Researcher: What surface does this antibody Fv cover on its target, a Rieske domain-containing protein from Alcanivoracaceae?

Target: MFHRIIRTLELYDGLRLPVRVAGVELLLVHDDGRTWLIQRRCPHGDFPLERATVHRGVLRCPGHGLEFSLDSGRCPGQSYQLRRYHIDYEGPWLGVWVADGD

Starting design: VH: EVQLVESGAEVKKPGSSVKVSCKASGYTFTDHEIHWVRQAPGQGLEWMGGIDPGDGRTYYAQKFQGRVTITADESTSTAYMELSSLRSEDTAVYYCARDDDVIINAMGVWGQGTTVTVSS VL: QSALTQPASVSGSLGQSVTISCTGTSSDVERYLGVSWYQQHPGKAPNLMIYERLFISGVSNRFSGSKSGNTASLTISGLQAEDEADYYCSSFLISDTIVFGGGTKLTVL

Backbone model:
């Protein structure tokens, strides 16, 4: 089943959209023409990432300043991993395909 | 299809309590928070508190801390708000609201409101 | 209402555009998770119109949102008689609490 999040034409640089997809809280991030779907809260201290800064594909958590690559999810020098989710497109919609019955 | 149906109007005396119900349908009850918002006659909207039915976590506006109790019953998909030690200024319409289907930080579904009148 | 400030009233003529402001304190801008706007007709429940700059499904695109500094704005273009209502801004906070603005009465002349 396709879960619609936002129309692709509504994306803008600086977008931080907290969304619910199949019961899971996620954050849609759009910056410098690129789009990611990540966990909503920092894996270190559960801080909401809506106010995280993003620069050249690096997300900086506002809680304790940990930095995560949006492309790999890695936090250099730490064991923390930022969970990332695959984005799908259907017609004018950005969203996520989710298996039926799960 | 998603609906929040509130209990009927209440007339109460000062010093008593009121318990308003909010029956949810058309979605998985534990997937969304329920919030309570009141509006006194001629006044604005005022958030009272909320509940996450999935883990039972509650949140209260400081103004109502100690007088309001918010609960949820997963088996009946119903949220409750109980306001104690009622005063005439508690006369208001009491709304329950659920967050939007997609956007967590917005209230996308509203009950029709429950009028509570506090008079002697 | 102490945390989000709205004008008490605004007015405009049919076909005009109007803008309703919603201003937080500078200390509160960092705590807001995003501004939503609600329309309320007399005797009715509020209705979600806009979240941030995003259009809401089933709501006319005559309603648009914007933000500059600590001020969010709701703009209604092509005013119609049915737009006469009360409008509230609101935001969830990092503290998992919610605040509403004091509300703005829109009069269509």
């Amino acid at each position: 089943m396709f879960h619609r999040i936002i129309r692709t034409l509504e994306l803008y640089d600086g977008l931080r959209l907290p969304v619910r997809v199949a019961g899971v809280e996620l954050l849609l991030v759009h910056d410098d023409g690129r789009t990611w779907l990540i966990q909503r809260r920092c894996p270190h201290g559960d801080f909401p990432l809506e106010r995280a800064t993003v620069h050249r594909g690096v997300l900086r958590c506002p809680g304790h300043g940990l930095e995560f690559s949006l492309d790999s999810g890695r936090c250099p020098g730490q064991s923390y991993q930022l969970r990332r989710y695959h984005i799908d497109y259907e017609g004018p919609w950005l969203g996520v395909w989710v298996a039926d019955g799960d | 299809e998603v609906q929040l149906v509130e209990s009927g109007a209440e007339v109460k005396k000062p010093g008593s309590s009121v318990k308003v119900s909010c029956k949810a349908s058309g979605y998985t009850f534990t997937d969304h928070e329920i919030h309570w918002v009141r509006q006194a006659p001629g006044q604005g909207l005022e958030w009272m508190g909320g509940i996450d039915p999935g883990d039972g976590r509650t949140y209260y506006a400081q103004k109502f801390q100690g007088r309001v109790t918010i609960t949820a019953d997963e088996s009946t998909s119903t949220a409750y708000m109980e306001l104690s030690s009622l005063r005439s200024e508690d006369t208001a319409v009491y709304y329950c609201a659920r967050d939007d289907d997609v956007i967590i930080n917005a209230m996308g579904v509203w009950g029709q409101g429950t009028t509570v009148t506090v008079s002697s | 209402q102490s945390a989000l400030t709205q004008p008490a009233s605004v007015s405009g003529s049919l076909g005009q555009s109007v803008t309703i402001s919603c201003t937080g304190t500078s200390s509160d801008v960092e705590r807001y998770l995003g501004v939503s706007w609600y329309q309320q007709h007399p005797g009715k429940a509020p209705n979600l119109m806009i979240y941030e700059r995003l259009f809401i499904s089933g709501v006319s695109n005559r309603f648009s949102g914007s933000k500059s500094g600590n001020t969010a704005s709701l703009t209604i273009s092509g005013l119609q008689a049915e737009d006469e209502a009360d409008y509230y801004c609101s935001s969830f906070l990092i503290s998992d609490t919610i605040v509403f603005g004091g509300g703005t009465k829109l009069t269509v002349l």

Modeller: It covers a strand carrying target L17, P18, V19 and R20, plus loops bearing R40, R41, E50 and R51. CDR-H3 hydrogen-bonds to the strand, backbone to backbone. Numbering is sequential along each chain. Structures and outcomes are computed, not measured, with binding changes reflecting how a structure prediction model scores each variant's interface.

Researcher: What does heavy-chain D99W do in CDR-H3?

Modeller: It comes out behind the start in the prediction. Aspartate forms a salt bridge with target R20, which tryptophan cannot make, and the mutant has no reliable placement.

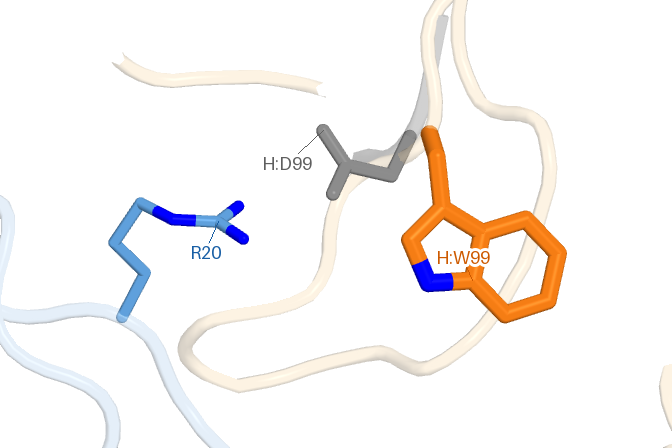
Heavy-chain D99W is overlaid on the earlier pose near target R20, with the old side chain gray, the new orange and target residues blue. Dashes in these pictures mark polar contacts in a single prediction; a bond that most other predictions lack is treated as absent in the text.

Researcher: And heavy-chain E33N, in CDR-H1?

Modeller: It is far superior by the score and becomes the running best. Glutamate has no steady contact, whereas asparagine hydrogen-bonds to target R20, so the shorter amide probably fits better. Heavy-chain H32 loses its hydrogen bond to that arginine, while heavy-chain V102 gains contact with target I5 and light-chain D96 pairs with target R40.

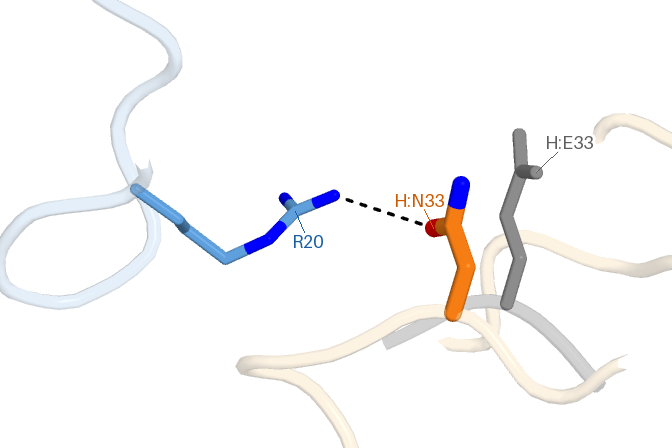
Heavy-chain E33N is shown with target R20.

Researcher: How about heavy-chain D101E, in CDR-H3?

Modeller: It comes out about level with the running best and is not kept. Either acid only grazes target R20, so extra length seems to offer little.

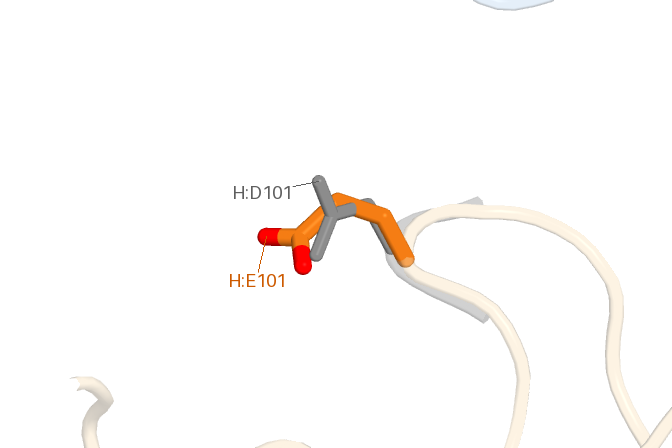
Heavy-chain D101E has no target residue close enough to draw.

Researcher: And heavy-chain I104F, in the same loop?

Modeller: This mutant is inferior by the score. Isoleucine rests against target P18, V19, R20, E25 and R40. Phenylalanine keeps the backbone hydrogen bond to target P18 but loses the R20 contact, suggesting that a ring fits less well.

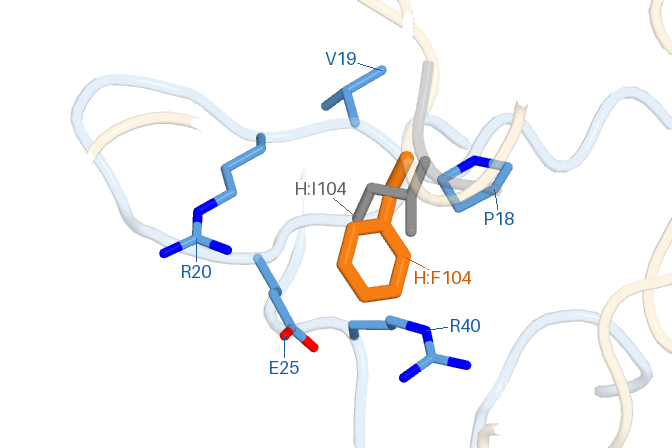
Heavy-chain I104F is shown among target P18, V19, R20, E25 and R40.

Researcher: What about heavy-chain I104W with light-chain R31D, in CDR-L1?

Modeller: The pair falls far behind in the prediction, without a dependable pose. Tryptophan may crowd the strand, while the original arginine only brushes target R51, but the two effects cannot be separated.

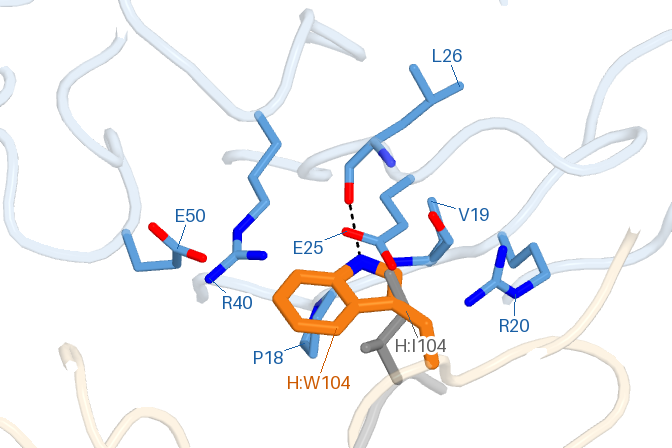
Heavy-chain I104W is shown with target residues including P18, V19 and R20.

Researcher: How does heavy-chain I103W fare in CDR-H3?

Modeller: By the score, it is far inferior. Isoleucine makes a hydrophobic contact with target L17. Tryptophan may be too bulky there, though its placement is uncertain.

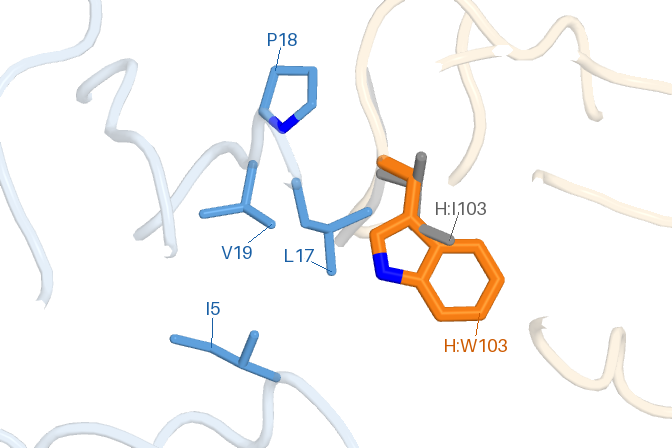
Heavy-chain I103W is shown beside target I5, L17, P18 and V19.

Researcher: And heavy-chain H32E in CDR-H1 with light-chain F92W in CDR-L3?

Modeller: They come out far behind in the prediction. Histidine lies against target R20, which glutamate hardly reaches. Tryptophan meets target P18, R40 and E50 more fully than phenylalanine does, so added contact is no guarantee of improvement. Either mutation could be responsible.

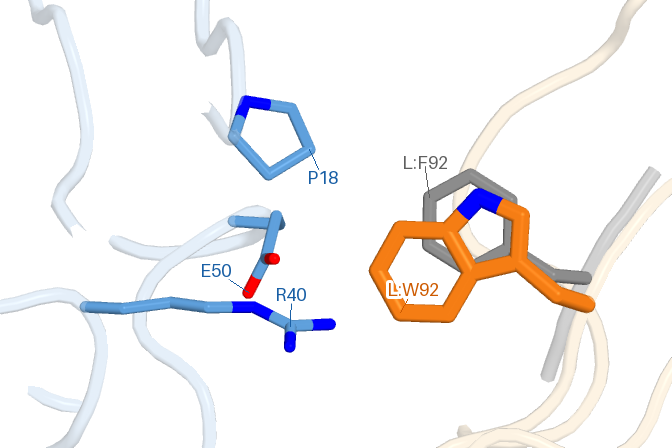
Light-chain F92W is shown with target P18, R40 and E50.

Researcher: What happens with heavy-chain V102I and I104P, both in CDR-H3?

Modeller: The mutant is far inferior by the score and cannot be placed reliably. The original residues make backbone hydrogen bonds to target R20 and P18, respectively. Proline lacks an amide hydrogen and may disrupt that pairing, though the added bulk at 102 could contribute.

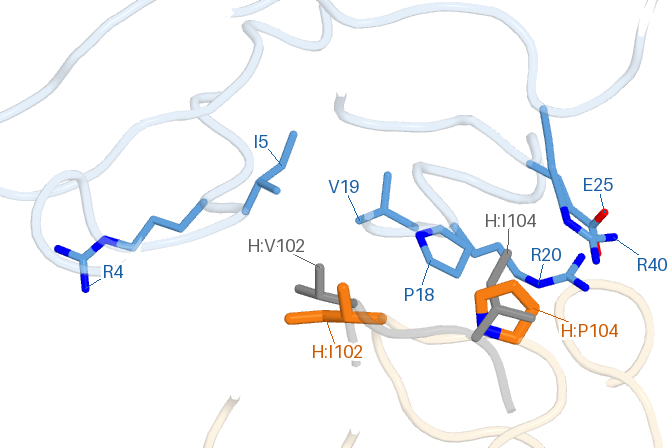
Heavy-chain V102I and I104P are shown with target residues including I5, P18, V19 and R20.

Researcher: And light-chain Y51L, in the framework?

Modeller: The prediction puts it far behind, with no trustworthy pose. Tyrosine sits against target L17, and leucine, although hydrophobic, apparently cannot stand in for its broad ring.

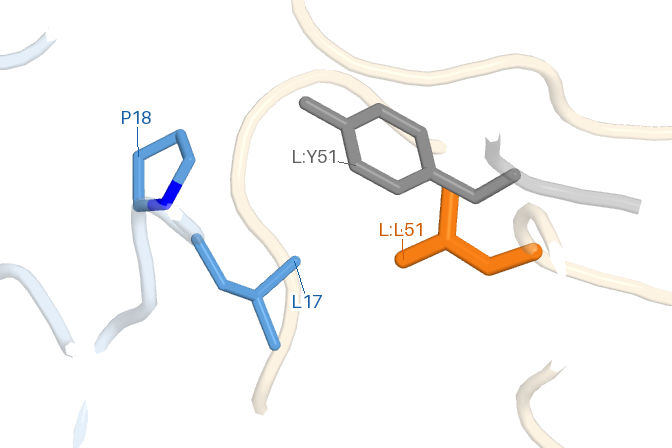
Light-chain Y51L is shown beside target L17 and P18.

Researcher: What about heavy-chain D31R in CDR-H1 with heavy-chain I103F?

Modeller: Together they are inferior by the score. Arginine keeps the backbone hydrogen bond to target R20 and adds contact with A22, while phenylalanine still meets target L17. These contacts do not explain the decline.

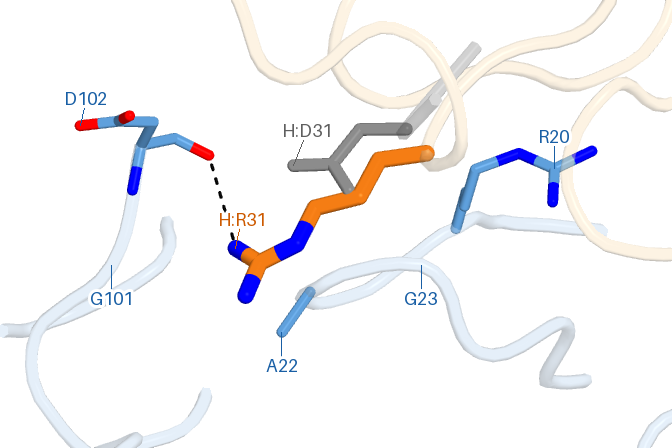
Heavy-chain D31R is shown with target residues including R20, A22 and G23.

Researcher: And light-chain E30R in CDR-L1 with light-chain Y51A?

Modeller: This mutant lands far behind in the prediction, its pose unresolved. A salt bridge to target R51 gives way to possible repulsion, and alanine removes the ring against target L17. Both may matter.

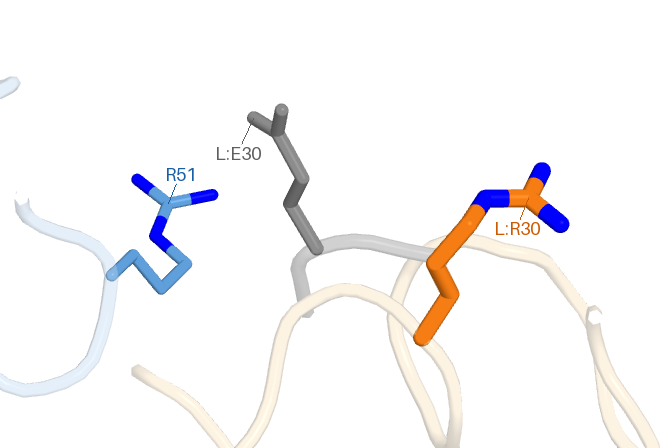
Light-chain E30R is overlaid on the earlier pose near target R51.

Researcher: How does heavy-chain D99I do?

Modeller: It is far inferior by the score, with no reliable placement. In the running best, this aspartate only skims target R20, so direct contact explains little. Its charge or its influence on loop shape may matter, which would also fit D99W.

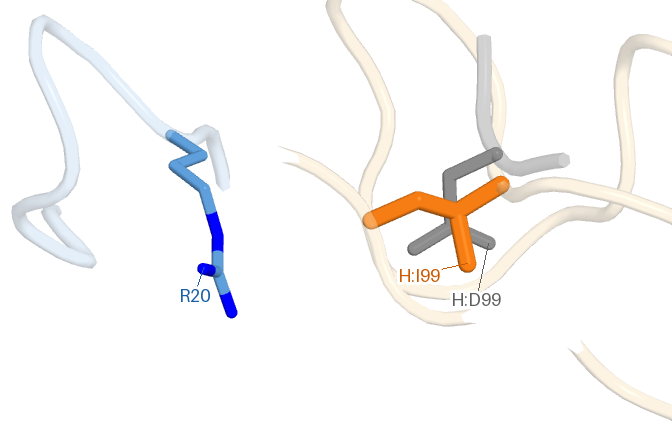
Heavy-chain D99I is shown near target R20.

Researcher: And light-chain T97V, in CDR-L3?

Modeller: The score is essentially unchanged, and threonine stays. Neither side chain has steady contact with the target.

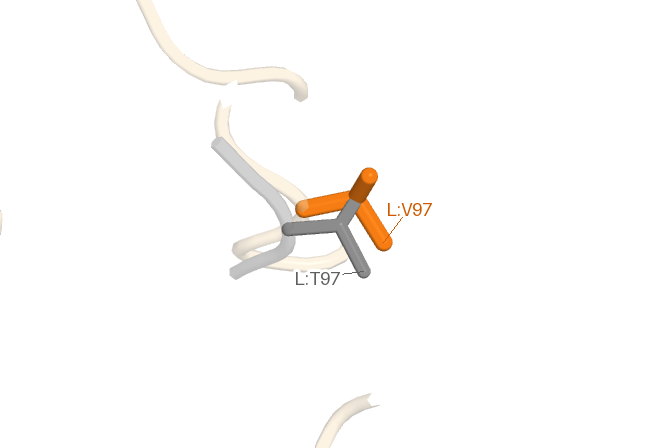
Light-chain T97V has no target residue near enough to draw.

Researcher: What about light-chain F55R, in CDR-L2?

Modeller: It comes out ahead in the prediction and joins heavy-chain E33N in the running best. The backbone hydrogen bond to target E10 disappears, and arginine finds no steady partner. The benefit may be indirect, since light-chain L33 now meets target P48 and light-chain Y51 reaches target P18, though other contacts are lost.

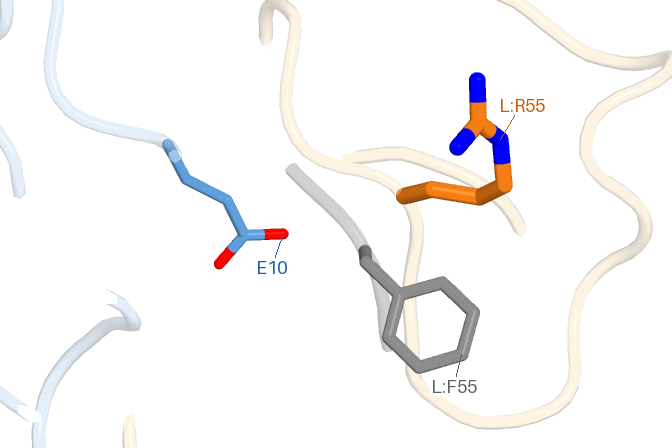
Light-chain F55R is shown near target E10.

Researcher: And heavy-chain I104P by itself?

Modeller: It is inferior to the new running best by the score. Proline still touches target P18, V19 and E25 but loses the backbone hydrogen bond to P18 and the contact with R20. That supports a role for backbone pairing.

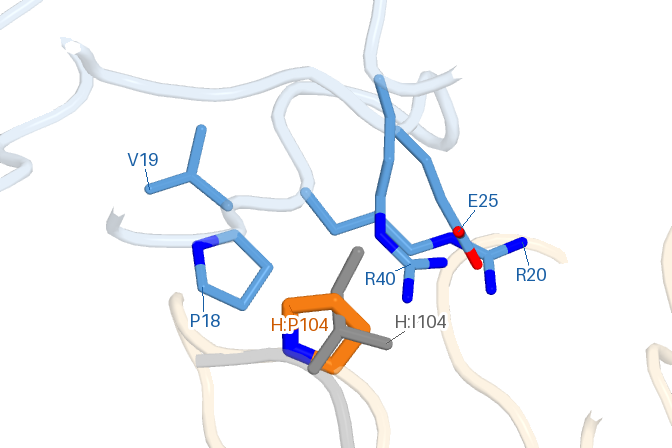
Heavy-chain I104P is shown among target P18, V19, R20, E25 and R40.

Researcher: What about heavy-chain N105F in CDR-H3 with light-chain F92T?

Modeller: The pair is superior by the score, and both are carried forward. Asparagine scarcely reaches target R40, whereas the new phenylalanine lies against it, and light-chain position 92 gives up its own contact there. In effect, the ring beside that arginine switches chains. Light-chain D96 also gains a salt bridge to target R40, while nearing the like-charged E25. Neither mutation can take sole credit.

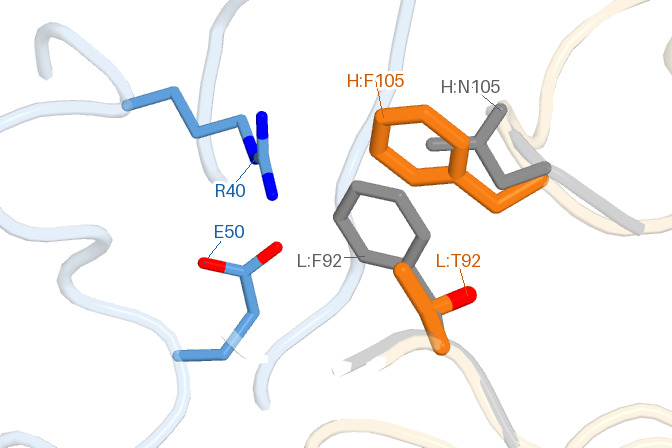
Heavy-chain N105F and light-chain F92T are shown with target R40 and E50.

Researcher: And light-chain Y32N, in CDR-L1?

Modeller: It roughly ties in the prediction and is not kept. Both residues hydrogen-bond to target R51 through the backbone, which probably explains the tolerance.

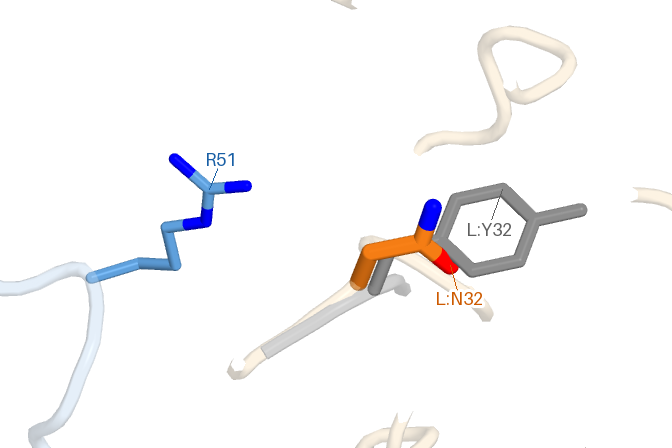
Light-chain Y32N is shown beside target R51.

Researcher: Which design ranks highest overall?

Modeller: The one with heavy-chain E33N and N105F and light-chain F55R and F92T, which comes out far ahead of the start and has a confidently predicted interface.

Final design: VH: EVQLVESGAEVKKPGSSVKVSCKASGYTFTDHNIHWVRQAPGQGLEWMGGIDPGDGRTYYAQKFQGRVTITADESTSTAYMELSSLRSEDTAVYYCARDDDVIIFAMGVWGQGTTVTVSS VL: QSALTQPASVSGSLGQSVTISCTGTSSDVERYLGVSWYQQHPGKAPNLMIYERLRISGVSNRFSGSKSGNTASLTISGLQAEDEADYYCSSTLISDTIVFGGGTKLTVL

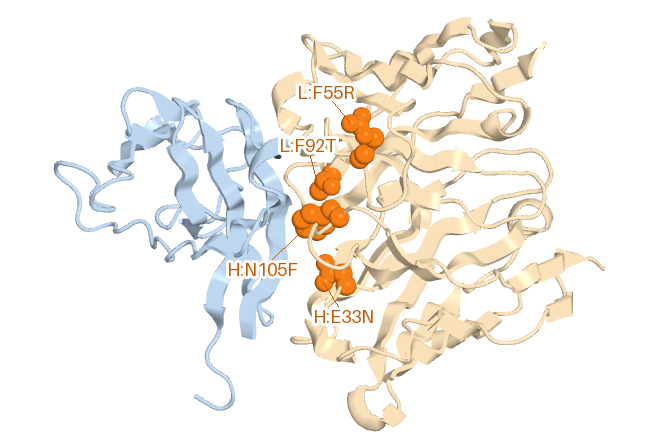
The final complex shows the target in pale blue and the binder in pale orange, with side chains that differ from the start as orange spheres.

Researcher: So what does this target want from a binder?

Modeller: The predictions favor branched aliphatic residues at heavy-chain 102 to 104, covering target L17 to R20 with backbone pairing intact, and light-chain tyrosine 51 alongside. Around target R20, they favor heavy-chain asparagine 33 and aspartate 99. Target R40 appears suited to a phenylalanine at heavy-chain 105 combined with threonine at light-chain 92, while light-chain D96 supplies an acid for target R40 and R41. Arginine is preferred to phenylalanine at light-chain 55, for unclear reasons.

They disfavor aromatic bulk at heavy-chain 103 or 104, proline at 104, hydrophobic replacements for heavy-chain D99, and loss of the ring at light-chain 51.